# Recognition of a Lactobacillus N-acetyltransferase by a nanobody

Target sequence: MYNPQDPHQFFETYDNNDVLVCRWTMDQIDRKDGTVWVMNHFFFVPTEDSKKSMPRLLDDEMDTVLDIAKESGYPIWPLDPLIIDYFEKHPEFHQIWYHRPFKR

Starting nanobody: AVQLQASGGGFVQPGGSLRLSCAASGFPVGRAIMGWFRQAPGKEREFVSSIRGYSGSTNYADSVKGRFTISRDNSKNTVYLQMNSLRAEDTATYYCAKKARFSSGSIYDYWGQGTQVTVSS

The predicted pose of the binder on its target:
């Protein structure tokens, strides 16, 4: 559950057999141009129980990320390659992407 | 207050079609993840379909892919489930639900009362 008083957010999701399938963090860092959420850790590994629902789970987890960015007013600095790939493919994340790189 | 009202169920022959509606109030459906779930007697509630608020992208259970289509009309604040090629195993009470904000996983915090779909040969 998101706690707006905690600069270090930590989320876990388990399958029906209590096996971890998703874990991610958001950590506030102060930069010259403002506070940002850094996403440096993303674990997303399907199990036999969860594999059919994992695409929906990824979308649902990323919507929580988007909601936190909008509620806090802080952009996201994605450092994890899976998060970067997701942000690239989903234009709704471009507006909260801290220093989004130009494509050549 | 958040309210969800599902409607459009009924009796239909196998191969038939129905369209379910979920009228929402208290929040804009275009900014939420909305889902359809179903529960047959003696079985656990199962995921059917969802539509993502900001992007409008969709997810389907394997058992309904190619037959069911989720959609929404933001001007009416309503989500739909178009059910085609219905089978006896689609017989269930169908519920619409809203995903909880700020939580990990796929947790839904508001549920409609449900509408009965019966597919009988």
């Amino acid at each position: 559950m998101y706690n707006p008083q905690d600069p270090h957010q930590f989320f876990e999701t388990y399958d029906n057999n209590d096996v971890l399938v998703c874990r991610w963090t958001m950590d506030q860092i102060d930069r010259k141009d403002g506070t940002v959420w850094v996403m440096n850790h993303f674990f997303f590994v399907p199990t036999e129980d969860s594999k059919k629902s994992m695409p929906r789970l990824l979308d649902d987890e990323m919507d929580t990320v988007l909601d936190i960015a909008k509620e806090s007013g802080y952009p996201i600095w994605p450092l994890d390659p899976l998060i970067i790939d997701y942000f690239e493919k989903h234009p709704e994340f471009h507006q909260i992407w801290y220093h989004r790189p130009f494509k050549r | 207050a958040v309210q969800l009202q599902a409607s459009g169920g009924g009796f239909v022959q196998p191969g038939g079609s129905l369209r379910l509606s979920c009228a929402a109030s208290g929040f804009p459906v275009g900014r939420a993840i909305m889902g359809w779930f179903r529960q047959a007697p003696g079985k656990e509630r199962e995921f059917v379909s969802s539509i993502r608020g900001y992007s409008g992208s969709t997810n389907y259970a394997d058992s309904v892919k190619g037959r069911f289509t989720i959609s929404r009309d933001n001007s009416k604040n309503t989500v739909y489930l178009q059910m085609n090629s219905l089978r006896a195993e689609d017989t269930a009470t169908y519920y619409c639900a809203k995903k909880a904000r700020f939580s990990s996983g796929s947790i839904y915090d508001y549920w409609g009362q449900g509408t009965q779909v019966t597919v009988s040969s």

The site on the target, a Lactobacillus N-acetyltransferase, centered on an acidic helical stretch from R56 to E71, flanked by strand residues F11 to T13 and the N-terminal M1 and Y2. The nanobody met it mainly through CDR2 and CDR3. Numbering is sequential along each chain and follows no antibody scheme. All structures were modeled, so every effect on binding is a prediction rather than a measurement.

Each step made a substitution in the parent sequence, the best design up to that point.

## 1. K99R

In CDR3, K99 lay against target D60 and hydrogen-bonded to T64. The predicted binding outlook for K99R was strongly negative. The variant could not be placed reliably on the target. Since the charge was conserved, the larger guanidinium group may have fitted poorly in these surroundings.

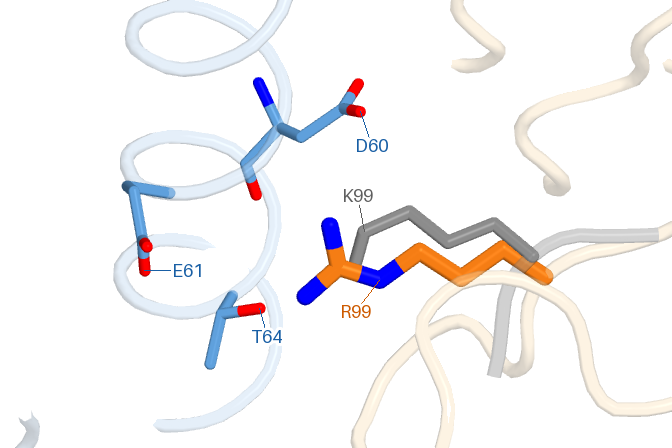
K99R overlaid on the parent pose, with the old side chain gray, the new one orange, and target D60, E61 and T64 blue. Dashes in these pictures mark polar contacts in a single prediction; the text follows the consensus of the predictions, so the two can differ.

## 2. S103G

The backbone of S103, in CDR3, hydrogen-bonded to target T64. Against the parent sequence, the S103G variant's modeled binding was judged far worse. No dependable complex emerged. Glycine can make the same backbone bond, so its flexibility was a plausible cause.

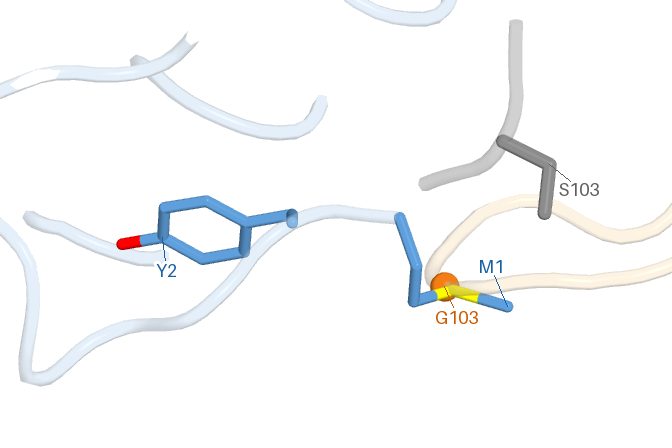
S103G overlaid on the parent pose, near target M1 and Y2.

## 3. Y108R

Y108, late in CDR3, only grazed target R56. The prediction marked Y108R as strongly affinity-reducing. Its bound position was uncertain. Arginine might have repelled R56, or the loop might have needed the tyrosine ring for support.

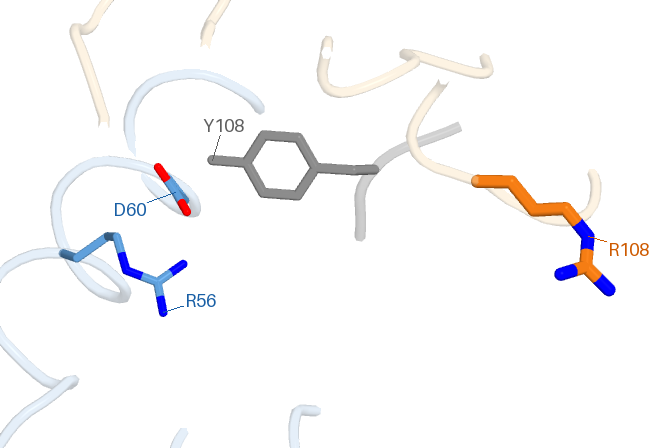
Y108R overlaid on the parent pose, near target R56 and D60.

## 4. Y108N

The same tyrosine, at the fringe of target R56, became asparagine. Our calculations indicated that Y108N strongly disfavored complex formation. Again no clear binding mode appeared. That a neutral replacement also failed suggested a structural role for the ring, since its slight target contact could not explain the loss.

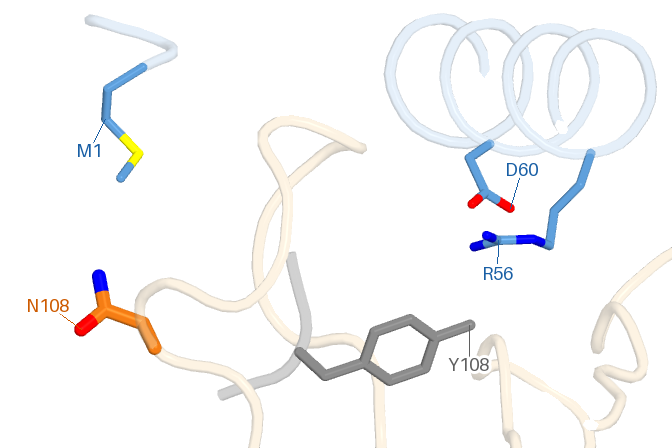
Y108N overlaid on the parent pose, near target M1, R56 and D60.

## 5. S104F

S104 in CDR3 touched target F11 and hydrogen-bonded to the E12 backbone. With S104F applied, binding was predicted to stay about flat. The ring nestled among target F11, W24, E61, T64 and I68, but the E12 bond disappeared, as did the bond from binder G105 to target T13. Added burial apparently offset lost polar contacts, and serine was retained.

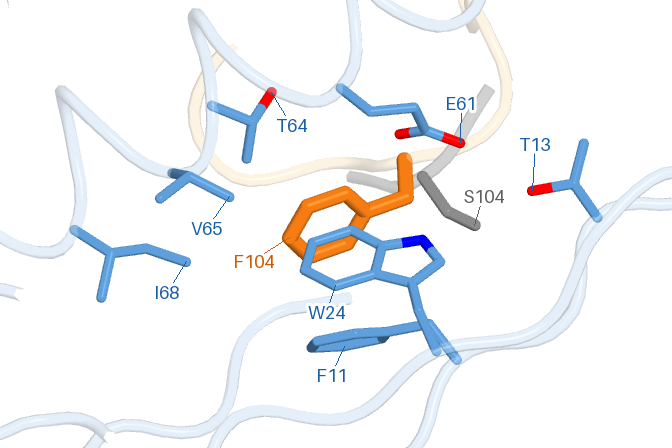
S104F among target F11, T13, W24, E61, T64, V65 and I68.

## 6. K99Y

Tyrosine replaced the lysine that contacted target D60 and T64. In the case of K99Y, predicted binding suffered severely. The model found no convincing arrangement, perhaps because a rigid, uncharged ring was a poor partner for D60.

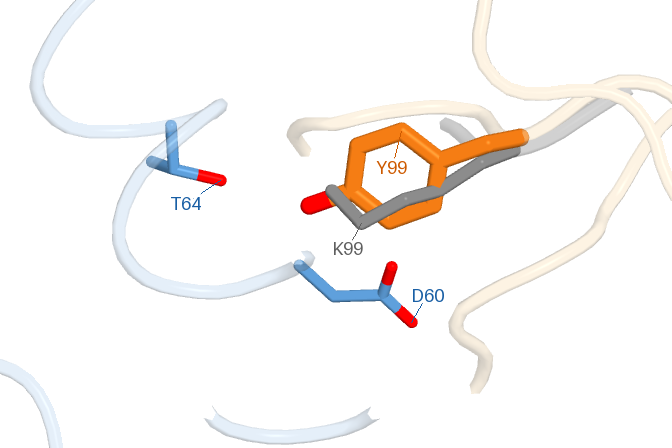
K99Y overlaid on the parent pose, near target D60 and T64.

## 7. F102I

F102 in CDR3 paired its backbone with that of target Y2 and rested against Y2, D67, I68 and E71. The computed outlook for F102I was strongly negative. No reliable docking resulted. Isoleucine is also hydrophobic, so the flat ring's fit between helix and N-terminus probably mattered.

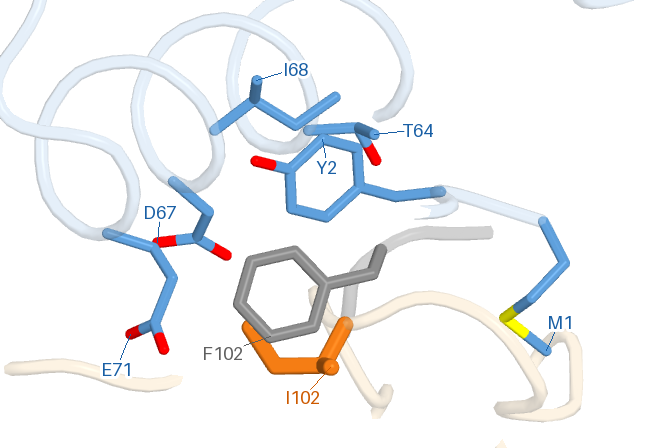
F102I overlaid on the parent pose, near target Y2, D67, I68 and E71.

## 8. I33T

I33 in CDR1 pressed against target D60 and D63. Compared with the parent sequence, the I33T variant's predicted binding was judged far better. Threonine hydrogen-bonded to D63. Binder R52 and K99 gained bonds to the backbones of target D59 and D60, respectively, although binder R101 lost its salt bridge to D67. A small hydroxyl-bearing side chain presumably suited the carboxylates better than a hydrocarbon did. I33T entered the parent sequence.

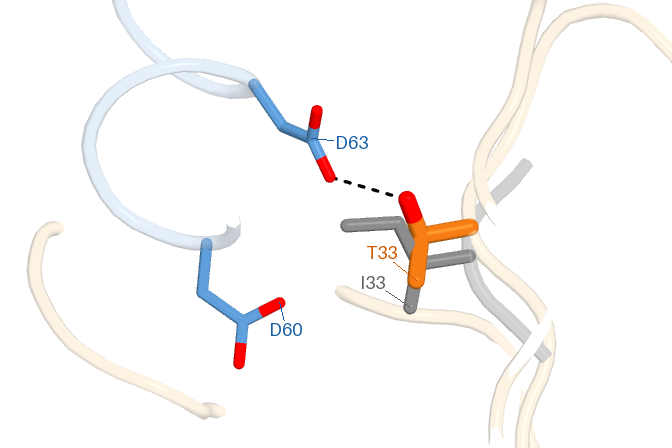
I33T beside target D60 and D63.

## 9. G105S

G105 in CDR3 used its backbone to hydrogen-bond with target T13 and E61. G105S was annotated as strongly affinity-reducing in the model. Serine merely brushed those residues, while binder K99 lost its bond to target T64 and binder R101 its packing against D67. The turn probably required glycine's small size or backbone freedom.

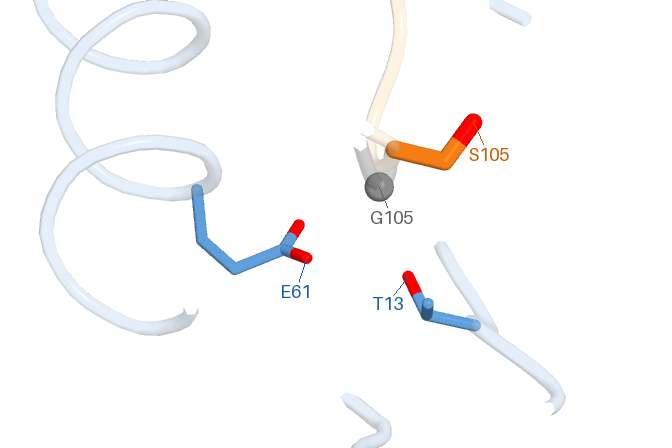
G105S beside target T13 and E61.

## 10. K99R

With T33 now present in the binder, K99 touched target D60 and D63 and hydrogen-bonded to T64 and the D60 backbone. Our calculations indicated that K99R favored complex formation. Arginine kept those hydrogen bonds and added a salt bridge to D60. Binder Y54 also gained packing against target D63 and D67 and a hydrogen bond to D67.

Only I33T distinguished this variant from that of step 1, so the smaller threonine may have made room for arginine. The parent sequence became I33T+K99R.

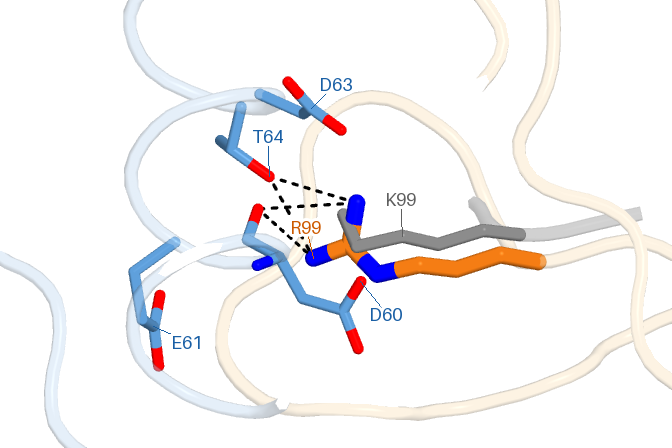
K99R beside target D60, E61, D63 and T64.

## 11. S103G

Binder S103 still bonded to target T64 through its backbone. When S103G was applied to the new parent sequence, expected binding fell sharply. As in step 2, the complex was ill defined, consistent with serine restraining the loop in either background.

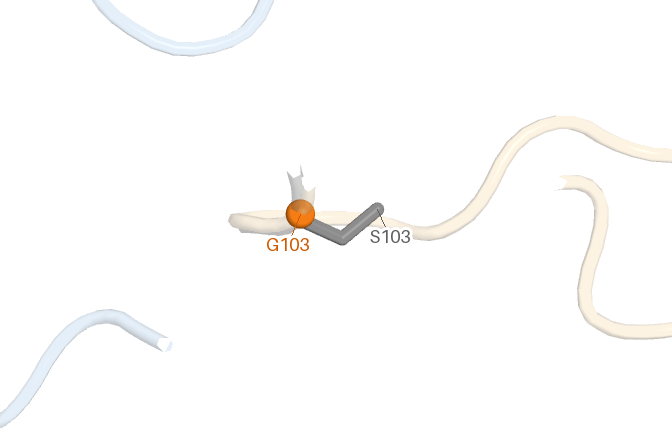
S103G, with no target residue close enough to be drawn.

## 12. S106D

S106 in CDR3 hydrogen-bonded to target D60. As for S106D, modeled binding suffered greatly. Aspartate formed a salt bridge with target R56 but sat close to the equally negative D60. Elsewhere, binder R52 lost its salt bridge to target E92, Y54 its packing against D63, and F102 its backbone bond to Y2. Repulsion probably shifted the wider interface.

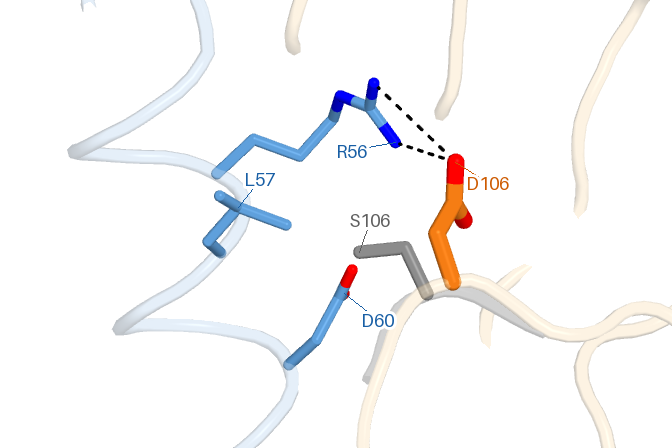
S106D beside target R56, L57 and D60.

## 13. P28T

P28 in CDR1 made no persistent contact with the target. The predicted outlook for P28T was neutral. Threonine also stayed clear, which likely explained the indifference, and proline was kept.

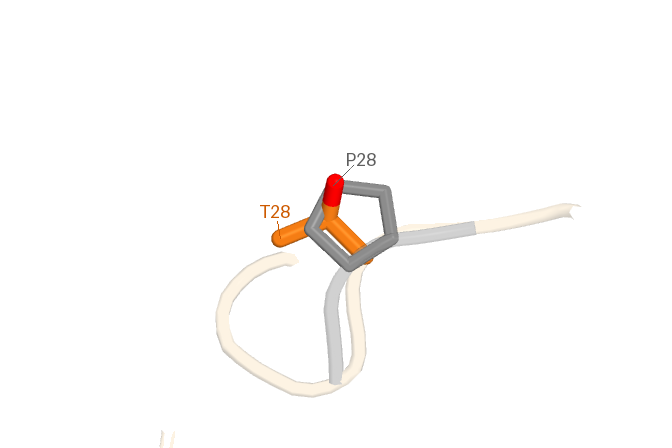
P28T, with no target residue close enough to be drawn.

## 14. R101T

In the current parent sequence, R101 in CDR3 formed salt bridges with target D67 and E71. The R101T variant's computed binding was judged roughly equivalent. Threonine scarcely reached D67, so the contacts did not explain the tolerance, although salt bridges often contribute little when exposed to water. Arginine was retained.

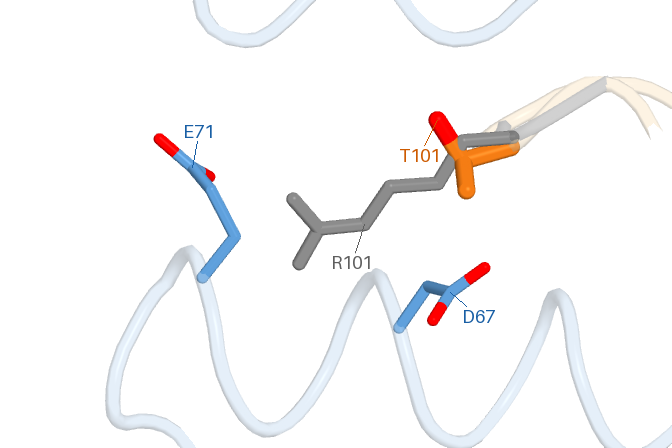
R101T beside target D67 and E71.

## 15. A100E

A100 in CDR3 had no lasting target contact. The prediction classed A100E as affinity-neutral. Both the glutamate and binder S103 came to lie against target M1, but a potentially mobile chain end may have offered little. The substitution was not carried forward.

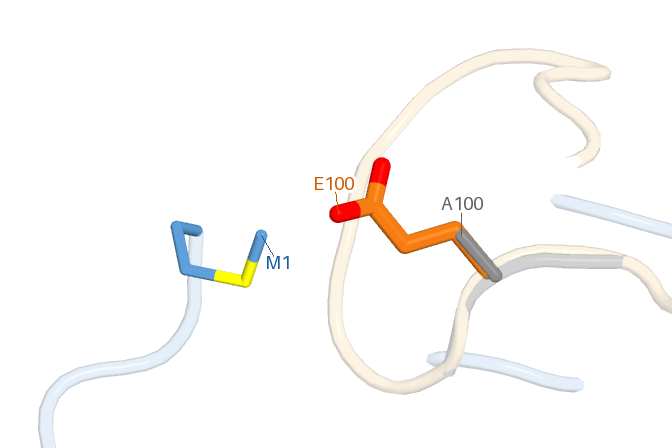
A100E beside target M1.

## 16. R99F

Binder R99 held target D60 through packing, a salt bridge and a bond to its backbone, and also hydrogen-bonded to T64. Our calculations indicated that R99F strongly disfavored complex formation. No trustworthy placement was found. As with tyrosine in step 6, an aromatic ring apparently could not replace a flexible cation.

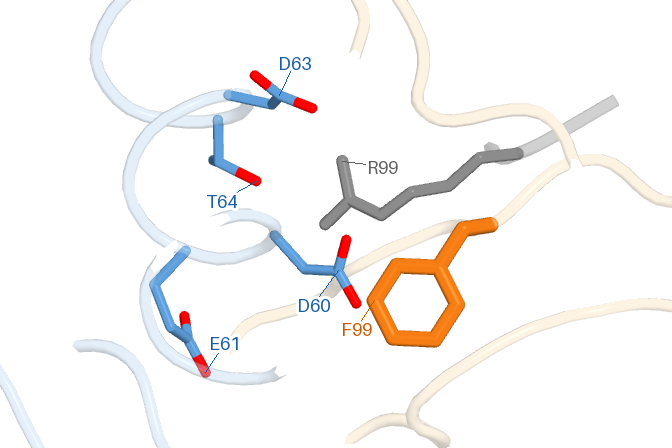
R99F beside target D60, E61, D63 and T64.

## The resulting design and the site's preferences

The best design was I33T+K99R, with a confidently modeled interface and far better predicted binding than the starting nanobody.

Final sequence: AVQLQASGGGFVQPGGSLRLSCAASGFPVGRATMGWFRQAPGKEREFVSSIRGYSGSTNYADSVKGRFTISRDNSKNTVYLQMNSLRAEDTATYYCAKRARFSSGSIYDYWGQGTQVTVSS

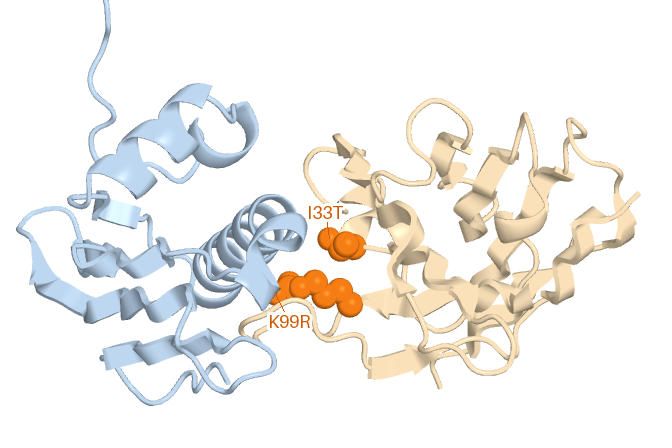
The final complex, with the target pale blue, the binder pale orange, and the I33T+K99R side chains as orange spheres.

In this model, binder R52 formed salt bridges with target D59, D63 and E92, Y54 lay along the helix, and F47 and N59 met target R56. None of these binder positions was varied.

Facing target D60 and D63, the predictions favored a small polar residue at binder position 33 and a cation at 99, with arginine preferred only once T33 was present. The bond from T33 to D63 was not evident in the final model, so threonine's size may have mattered as much as its hydroxyl. In CDR3 they favored keeping aromatic F102 and Y108, serine at 103 and 106, and glycine at 105. Positions 28, 100, 101 and 104 tolerated the substitutions tried without clear gain. The predictions argued against rings at 99, a negative charge beside target D60, and changes likely to loosen or crowd the CDR3 loop.